# Shaping a minibinder against a bacterial cupin

The starting design is a 63-residue minibinder that rests its second strand and first helix against a bacterial cupin type-2 domain-containing protein.

Target: MPVQTYHTAAVEIIAPGVTRRLVYTPHLMTVIIDFANGPQTEPNPMHAHPHEQTCYVAAGEVLFFLEGEEPARLQAGDVFYVPSNQKHSIQLLTESVRLVDSFTPIREDFLPKF

Starting binder: GSVREFKVTVYDKDNDEEFEFNRYTLEPGEELDDAYIERVKKRVKKSISGYLPNVEVTVEEVK

Here is the predicted structure of the unmutated complex.
């Protein structure tokens, strides 16, 4: 059946205290990012990608930075989106944060194919 | 063993920290040559650039 349970999903450690789990179809990718390295005193580096993104804050609190906008403080239950090629970042405000990202097209750079 | 694998290690230059990113199996007929290693390094750097923008990636066959 087309399901991935959290505890059996393949996990990547993408930085100390930061893990990534993903599931995708040909055009849509969902990514769960778990941070255990907060709170932060500075935002993560700004970055951009051509993929459109939405993000659901499943747990914790963050500041969201989007190029050309005032920072927004978000908590569990809140959502944000990132247009294609817009610079953005987050800053963790709590010890742990879970974000659920959706991308189209899929982030091929996240796939284990070389 | 008969299973060939390689490991990918990430060194975070900003924080002077190192961690094992992942391990992968080499399929029959694959060789860990310079071209293959460069593809792995490029993909891993891009994959984590939103979190760690200043890294060195090492790729080594596990003996």
């Amino acid at each position: 059946m087309p399901v991935q349970t959290y505890h059996t999903a393949a996990v990547e450690i993408i930085a100390p205290g930061v893990t990534r789990r993903l599931v995708y179809t040909p055009h849509l990718m969902t990514v769960i990012i778990d941070f255990a390295n907060g709170p932060q005193t500075e935002p993560n580096p700004m970055h951009a990608h051509p993929h459109e993104q939405t993000c659901y804050v499943a747990a914790g609190e963050v500041l969201f930075f989007l190029e050309g906008e005032e920072p927004a403080r978000l908590q569990a239950g809140d959502v944000f989106y990132v247009p294609s090629n817009q610079k953005h970042s987050i800053q963790l405000l709590t010890e742990s944060v879970r974000l659920v990202d959706s991308f189209t097209p899929i982030r091929e750079d996240f796939l284990p194919k070389f | 063993g008969s299973v060939r694998e390689f490991k990918v290690t990430v060194y975070d230059k900003d924080n002077d920290e190192e961690f094992e990113f992942n391990r992968y199996t080499l399929e029959p007929g694959e060789e860990l040559d310079d071209a293959y290693i460069e593809r792995v390094k490029k993909r891993v750097k891009k994959s984590i650039s939103g979190y760690l923008p200043n890294v060195e990636v090492t790729v080594e066959e596990v003996k």

Every structure and binding outcome here comes from computational prediction, not experiment.

On the binder's second strand, F19 and F21 cover the target's I13 and I14, with F19 also reaching A15 and P16. The binder's F6, Y24, Y36, V40 and R43 gather around the target's last residue, F114, while binder S47 hydrogen-bonds to target R20. Each variant is made from the incumbent, the best design so far, and compared with it. Replacements are always in the binder.

## The second strand and first helix

What happens with N22->Q and R43->H?

Prediction: The variant is expected to bind more tightly. On the strand, N22 only grazes target E12, whereas the longer Q22 hydrogen-bonds to the backbone of target V11. On the helix, R43 lies against target D109 and F114, while H43 meets F110, L111, P112 and F114 and hydrogen-bonds to the L111 backbone. A compact polar ring may suit this largely nonpolar tail. Binder F21 also gains a backbone hydrogen bond with target I13, though binder R39 and S47 lose bonds to the target's backbone. Neither replacement can be credited alone, and both are carried forward.

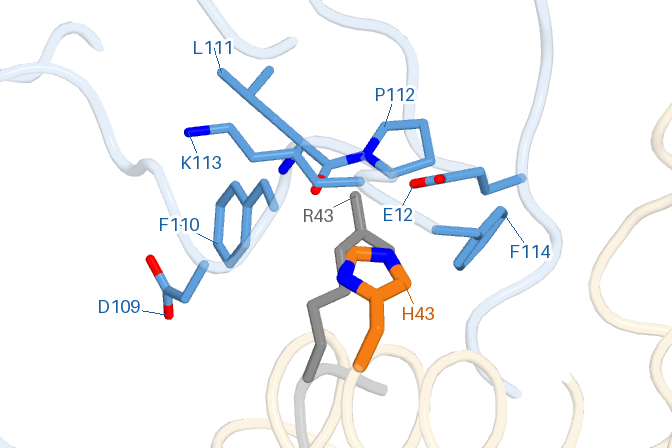
R43->H beside target E12 and D109 to F114, with the old side chain gray, the new one orange and target residues blue. In every panel, a dashed line is a polar contact in that particular model; the text follows the consensus of the predictions, so the two can differ.

How do E17->M and F19->L fare together?

Prediction: Computed binding falls sharply, and no reliable placement of the binder emerges. In the incumbent, E17 touches target P16 and F19 spans I13 to P16. Leucine may be too small for that stretch, but the methionine could also be responsible. Both are dropped.

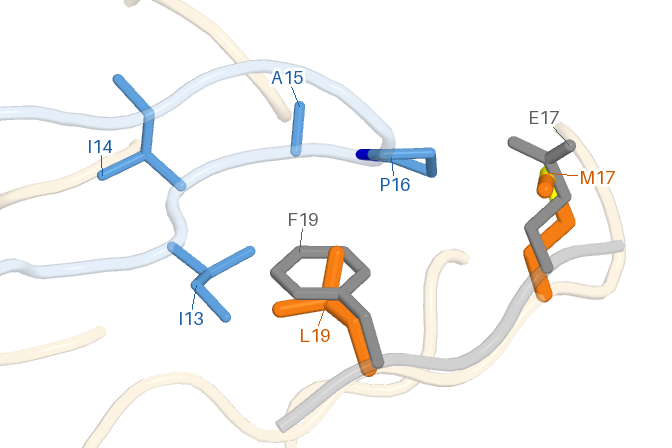
F19->L and E17->M near target I13, I14, A15 and P16.

What does F19->W do alone?

Prediction: Computed binding goes up. Tryptophan covers the same target residues as phenylalanine, I13 to P16, and adds a hydrogen bond to the I13 backbone. Its broad ring carries an NH donor, which probably suits a nonpolar strand with an exposed backbone. Binder F21 also regains contact with target I14. W19 joins the incumbent.

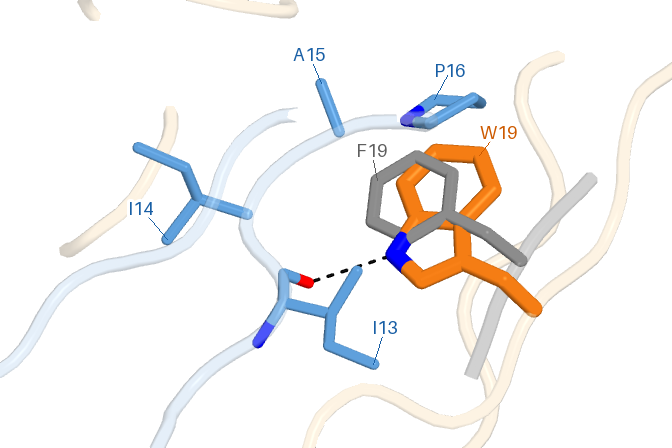
F19->W alongside target I13 to P16.

What follows from E20->I, Q22->G and K46->R?

Prediction: This variant is predicted to bind more tightly. Position 20 only brushes target I13, before and after. G22 gives up the hydrogen bond to target V11, and R46 skims D109 and L111 where lysine rested on D109. These lighter contacts do not explain the gain. Elsewhere, however, binder Y24 now meets and hydrogen-bonds to target E12, and binder R39 settles against F114, so a shift in seating may be responsible. All three replacements are kept, with no way to divide the credit.

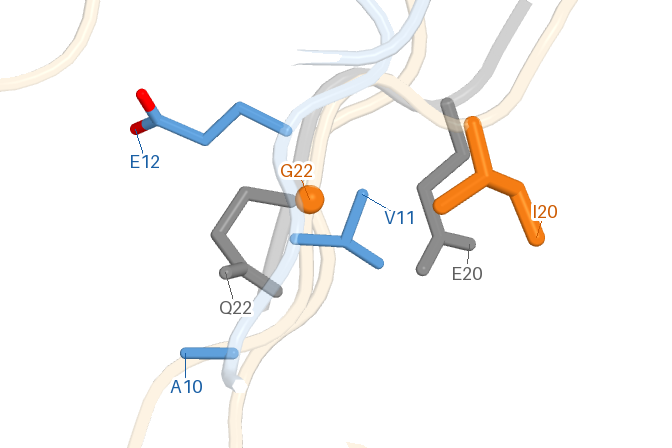
Q22->G and E20->I near target A10, V11 and E12.

## Binder position 21, the helix and a loop

What is the effect of F21->V with V40->A?

Prediction: The model has it binding much more weakly. Binder F21 lies across target E12, I13 and I14. Valine keeps the backbone hydrogen bond to I13, but its side chain reaches only E12. On the helix, A40 still touches target F114, as V40 does, while H43 loses E12 and P112 and picks up D109. The incumbent stays.

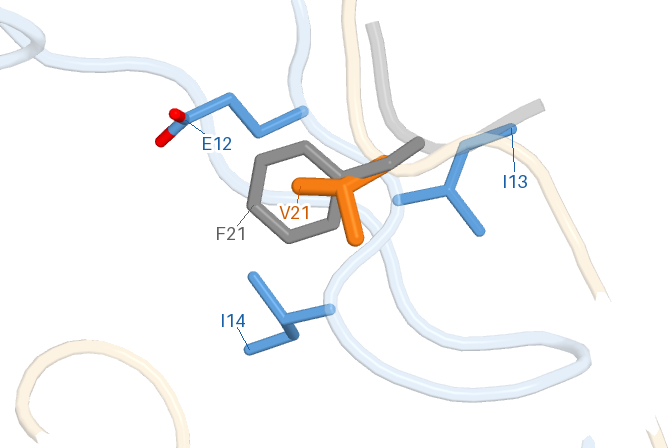
F21->V at target E12, I13 and I14.

And if F21->V is paired with K13->Y?

Prediction: Computed binding drops steeply. Binder position 13 sits in a loop and makes no lasting target contact as lysine or tyrosine. V21 again leaves the target's isoleucines, and binder H43 loses E12, which casts suspicion on the shared valine. Neither replacement is kept.

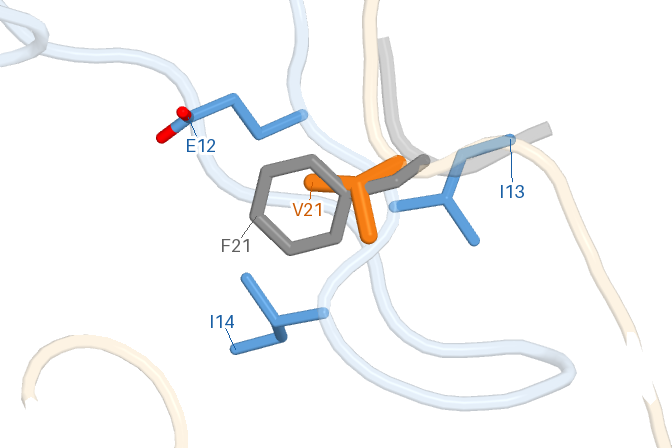
Target E12 to I14 with the F21->V replacement.

What about F21->V by itself?

Prediction: Much weaker binding is predicted, so this replacement is enough to cause a large loss. The backbone bond to target I13 survives, but the side-chain cover of I13 and I14 does not. Valine is hydrophobic and favors strands, yet it apparently lacks the reach needed here. Binder H43 also loses target E12 and R39 leaves F114, suggesting that the phenyl ring helps seat the helix too. F21 remains.

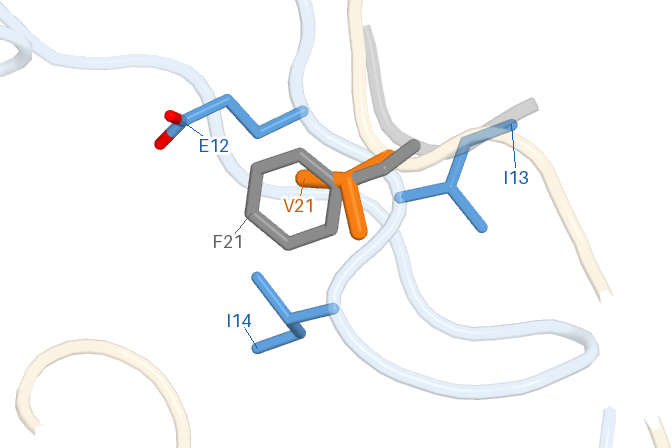
Close-up of F21->V and target E12, I13 and I14.

How does the combination of N15->K, F21->V and V40->A behave?

Prediction: Computed binding goes far down. Neither asparagine nor lysine at binder loop position 15 engages the target, and A40 retains its contact with target F114. V21 falls short of I13 and I14 as before, and the variant is set aside.

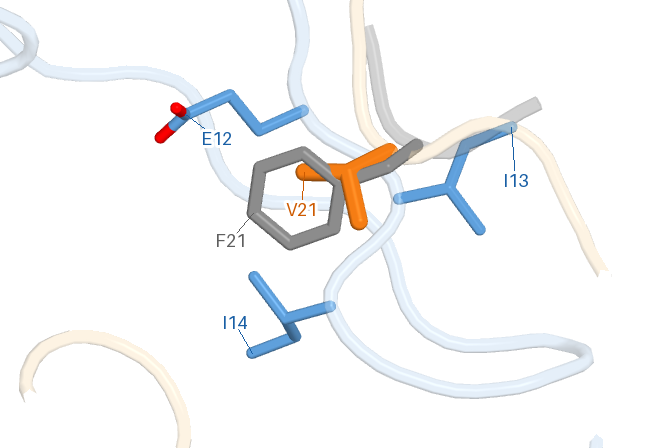
F21->V facing target E12 to I14.

What if N15->K and F21->V leave V40 in place?

Prediction: This too is expected to bind far more weakly. K15 stays clear of the target, and V21 touches only E12 with its side chain. Binder Y51 and L52 pick up target I14 and A15, but these loop contacts do not appear to substitute for the ring. The incumbent is unchanged.

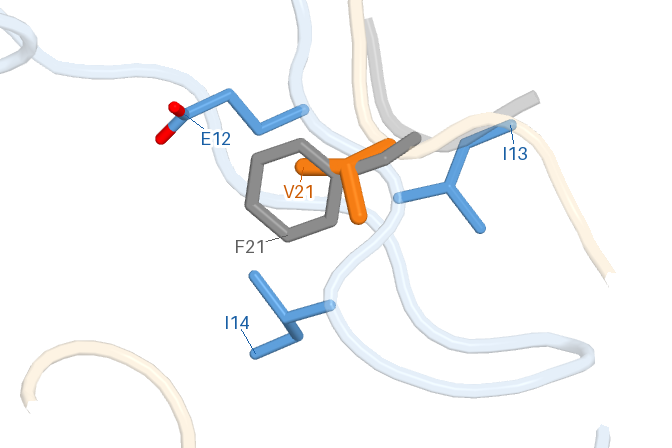
The F21->V site with target E12, I13 and I14.

## The target's P16, F114 and isoleucine pair

What comes of E17->Y and Y36->M?

Prediction: Computed binding is about level. Y17 rests against target P16, which the glutamate now only grazes. On the helix, M36 takes over the tyrosine's contact with target F114, although binder R39 loses its own. A flexible nonpolar chain seems acceptable at 36, unless a gain and a loss are cancelling. Neither replacement is adopted.

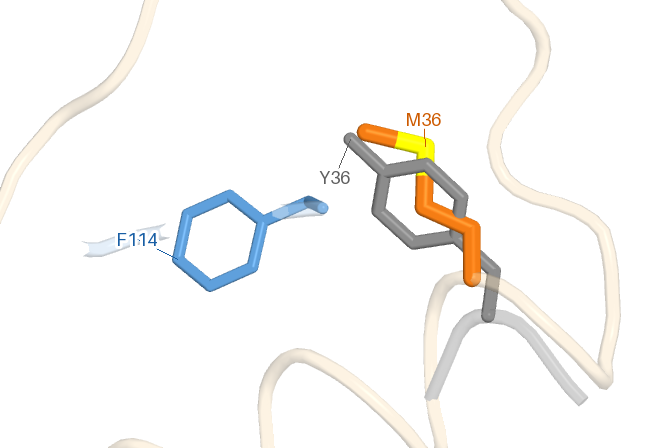
Y36->M next to target F114.

Where do F21->V, V40->A and L52->A lead?

Prediction: The variant is predicted to bind more weakly, though the loss is smaller than with F21->V alone. V21 loses the target's isoleucines, and A40 still meets F114. In the binder's loop, L52 has no stable target contact, whereas A52 lightly touches I14. Binder W19 reaches I14 as well, perhaps making up for some of the missing cover. The incumbent holds.

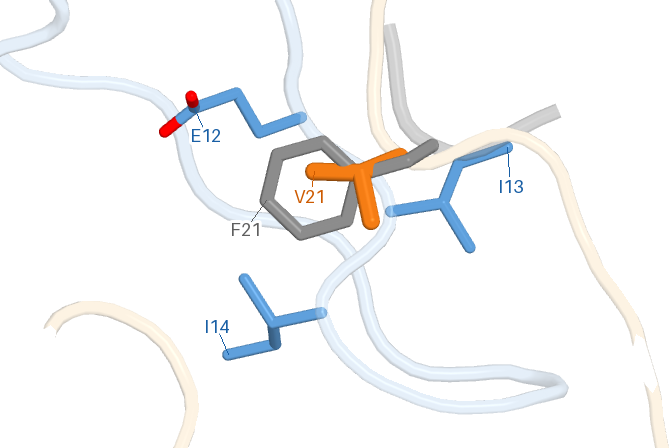
F21->V shown against target E12 to I14.

What happens when P53->H accompanies F21->V?

Prediction: A large fall in binding is computed. Binder loop position 53 has no persistent target contact as proline or histidine. V21 again misses target I13 and I14, and binder H43 loses E12, much as with the valine alone. Both replacements are discarded.

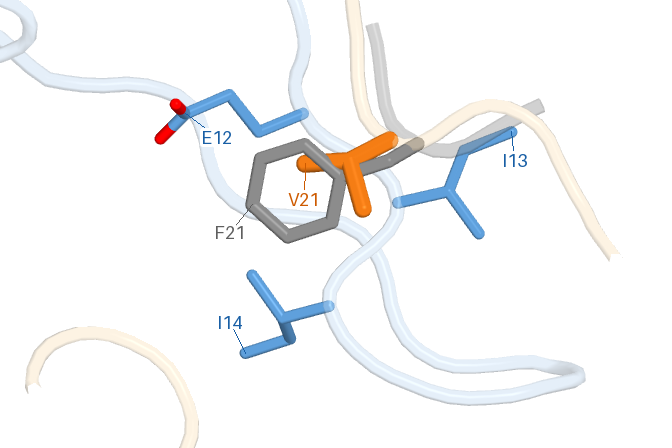
Target E12, I13 and I14 around F21->V.

How do K13->Y, F21->V and V40->A act together?

Prediction: Modelled binding is much weaker. Binder Y13 stays off the target and A40 keeps touching target F114. Binder H43 sits less snugly against target E12, and Y51 leaves P45. The likeliest cause is still the valine's failure to cover I13 and I14, and nothing is carried forward.

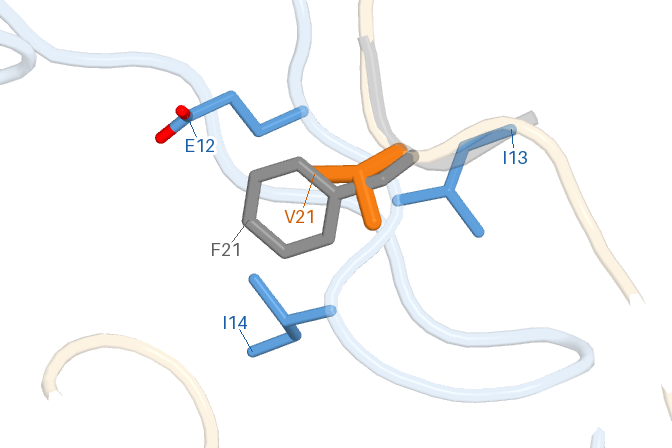
F21->V beside target residues E12 to I14.

And F21->V with just L52->A?

Prediction: Computed binding goes down, but less steeply than with F21->V alone. V21 still misses the isoleucines, while A52 brushes target I14 and binder W19 gains contact with it. Since both variants containing A52 show the milder loss, a smaller side chain here may let the binder close in around I14. Its effect alongside F21 is untested, and the incumbent stays.

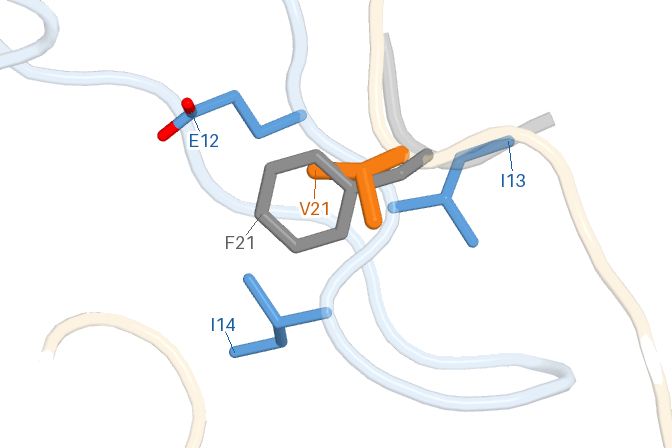
A view of F21->V with target E12, I13 and I14.

## The target's E12 and tail, and a binder loop

What do Y24->V and H43->M do?

Prediction: The variant is expected to bind far more weakly, and the model finds no dependable pose for it. In the incumbent, Y24 and H43 both hydrogen-bond to target E12 and lie against P112 and F114, and H43 also bonds to the L111 backbone. Valine and methionine side chains cannot donate those bonds, and both lack a ring. That plausibly explains the loss, though the share of each is unknown. Y24 and H43 are retained.

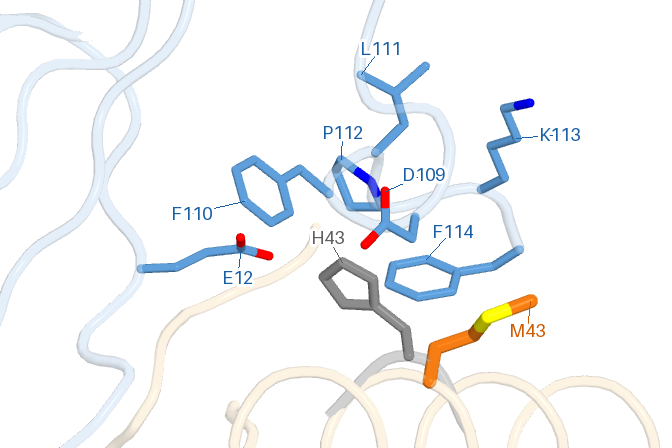
H43->M, with the variant overlaid on the incumbent's pose, near target E12 and D109 to F114.

What does N15->K do on its own?

Prediction: Computed binding is essentially unchanged. This binder loop position makes no steady target contact with either side chain, so the added positive charge has no evident partner. N15 stays.

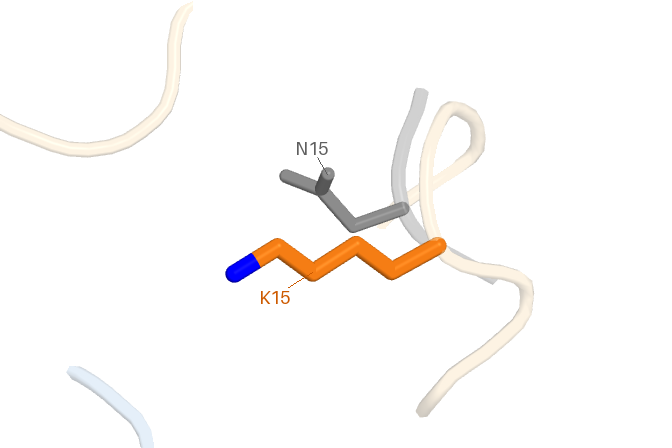
N15->K, with no target residue near enough to be drawn.

## The whole interface

The best design overall carries F19->W, E20->I, N22->G (by way of glutamine), R43->H and K46->R. It is predicted to bind much more tightly than the starting design, with a confidently modelled interface.

Final binder: GSVREFKVTVYDKDNDEEWIFGRYTLEPGEELDDAYIERVKKHVKRSISGYLPNVEVTVEEVK

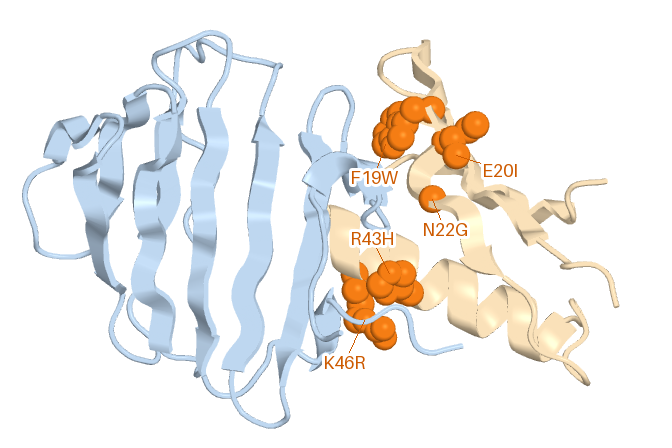
The final complex, with the target pale blue, the binder pale orange and side chains that differ from the start as orange spheres.

Along the target's E12 to P16, the predictions favor large aromatic side chains: tryptophan at binder position 19, which also hydrogen-bonds to the I13 backbone, and phenylalanine at 21, covering I13 and I14. Between target E12 and the tail from L111 to F114, they favor rings that can donate hydrogen bonds, as binder Y24 and H43 do. Binder F6, Y36, R39 and V40 complete the surroundings of F114, with some apparent latitude at 36, while S47 bonds to target R20 and Y51 rests on P45.

The predictions argue most clearly against shrinking position 21 to valine. They also disfavor leucine at 19 combined with methionine at 17, and the joint removal of the polar rings at 24 and 43. Replacements at binder loop positions 13, 15 and 53, which make no steady contact with the target, show no predicted benefit.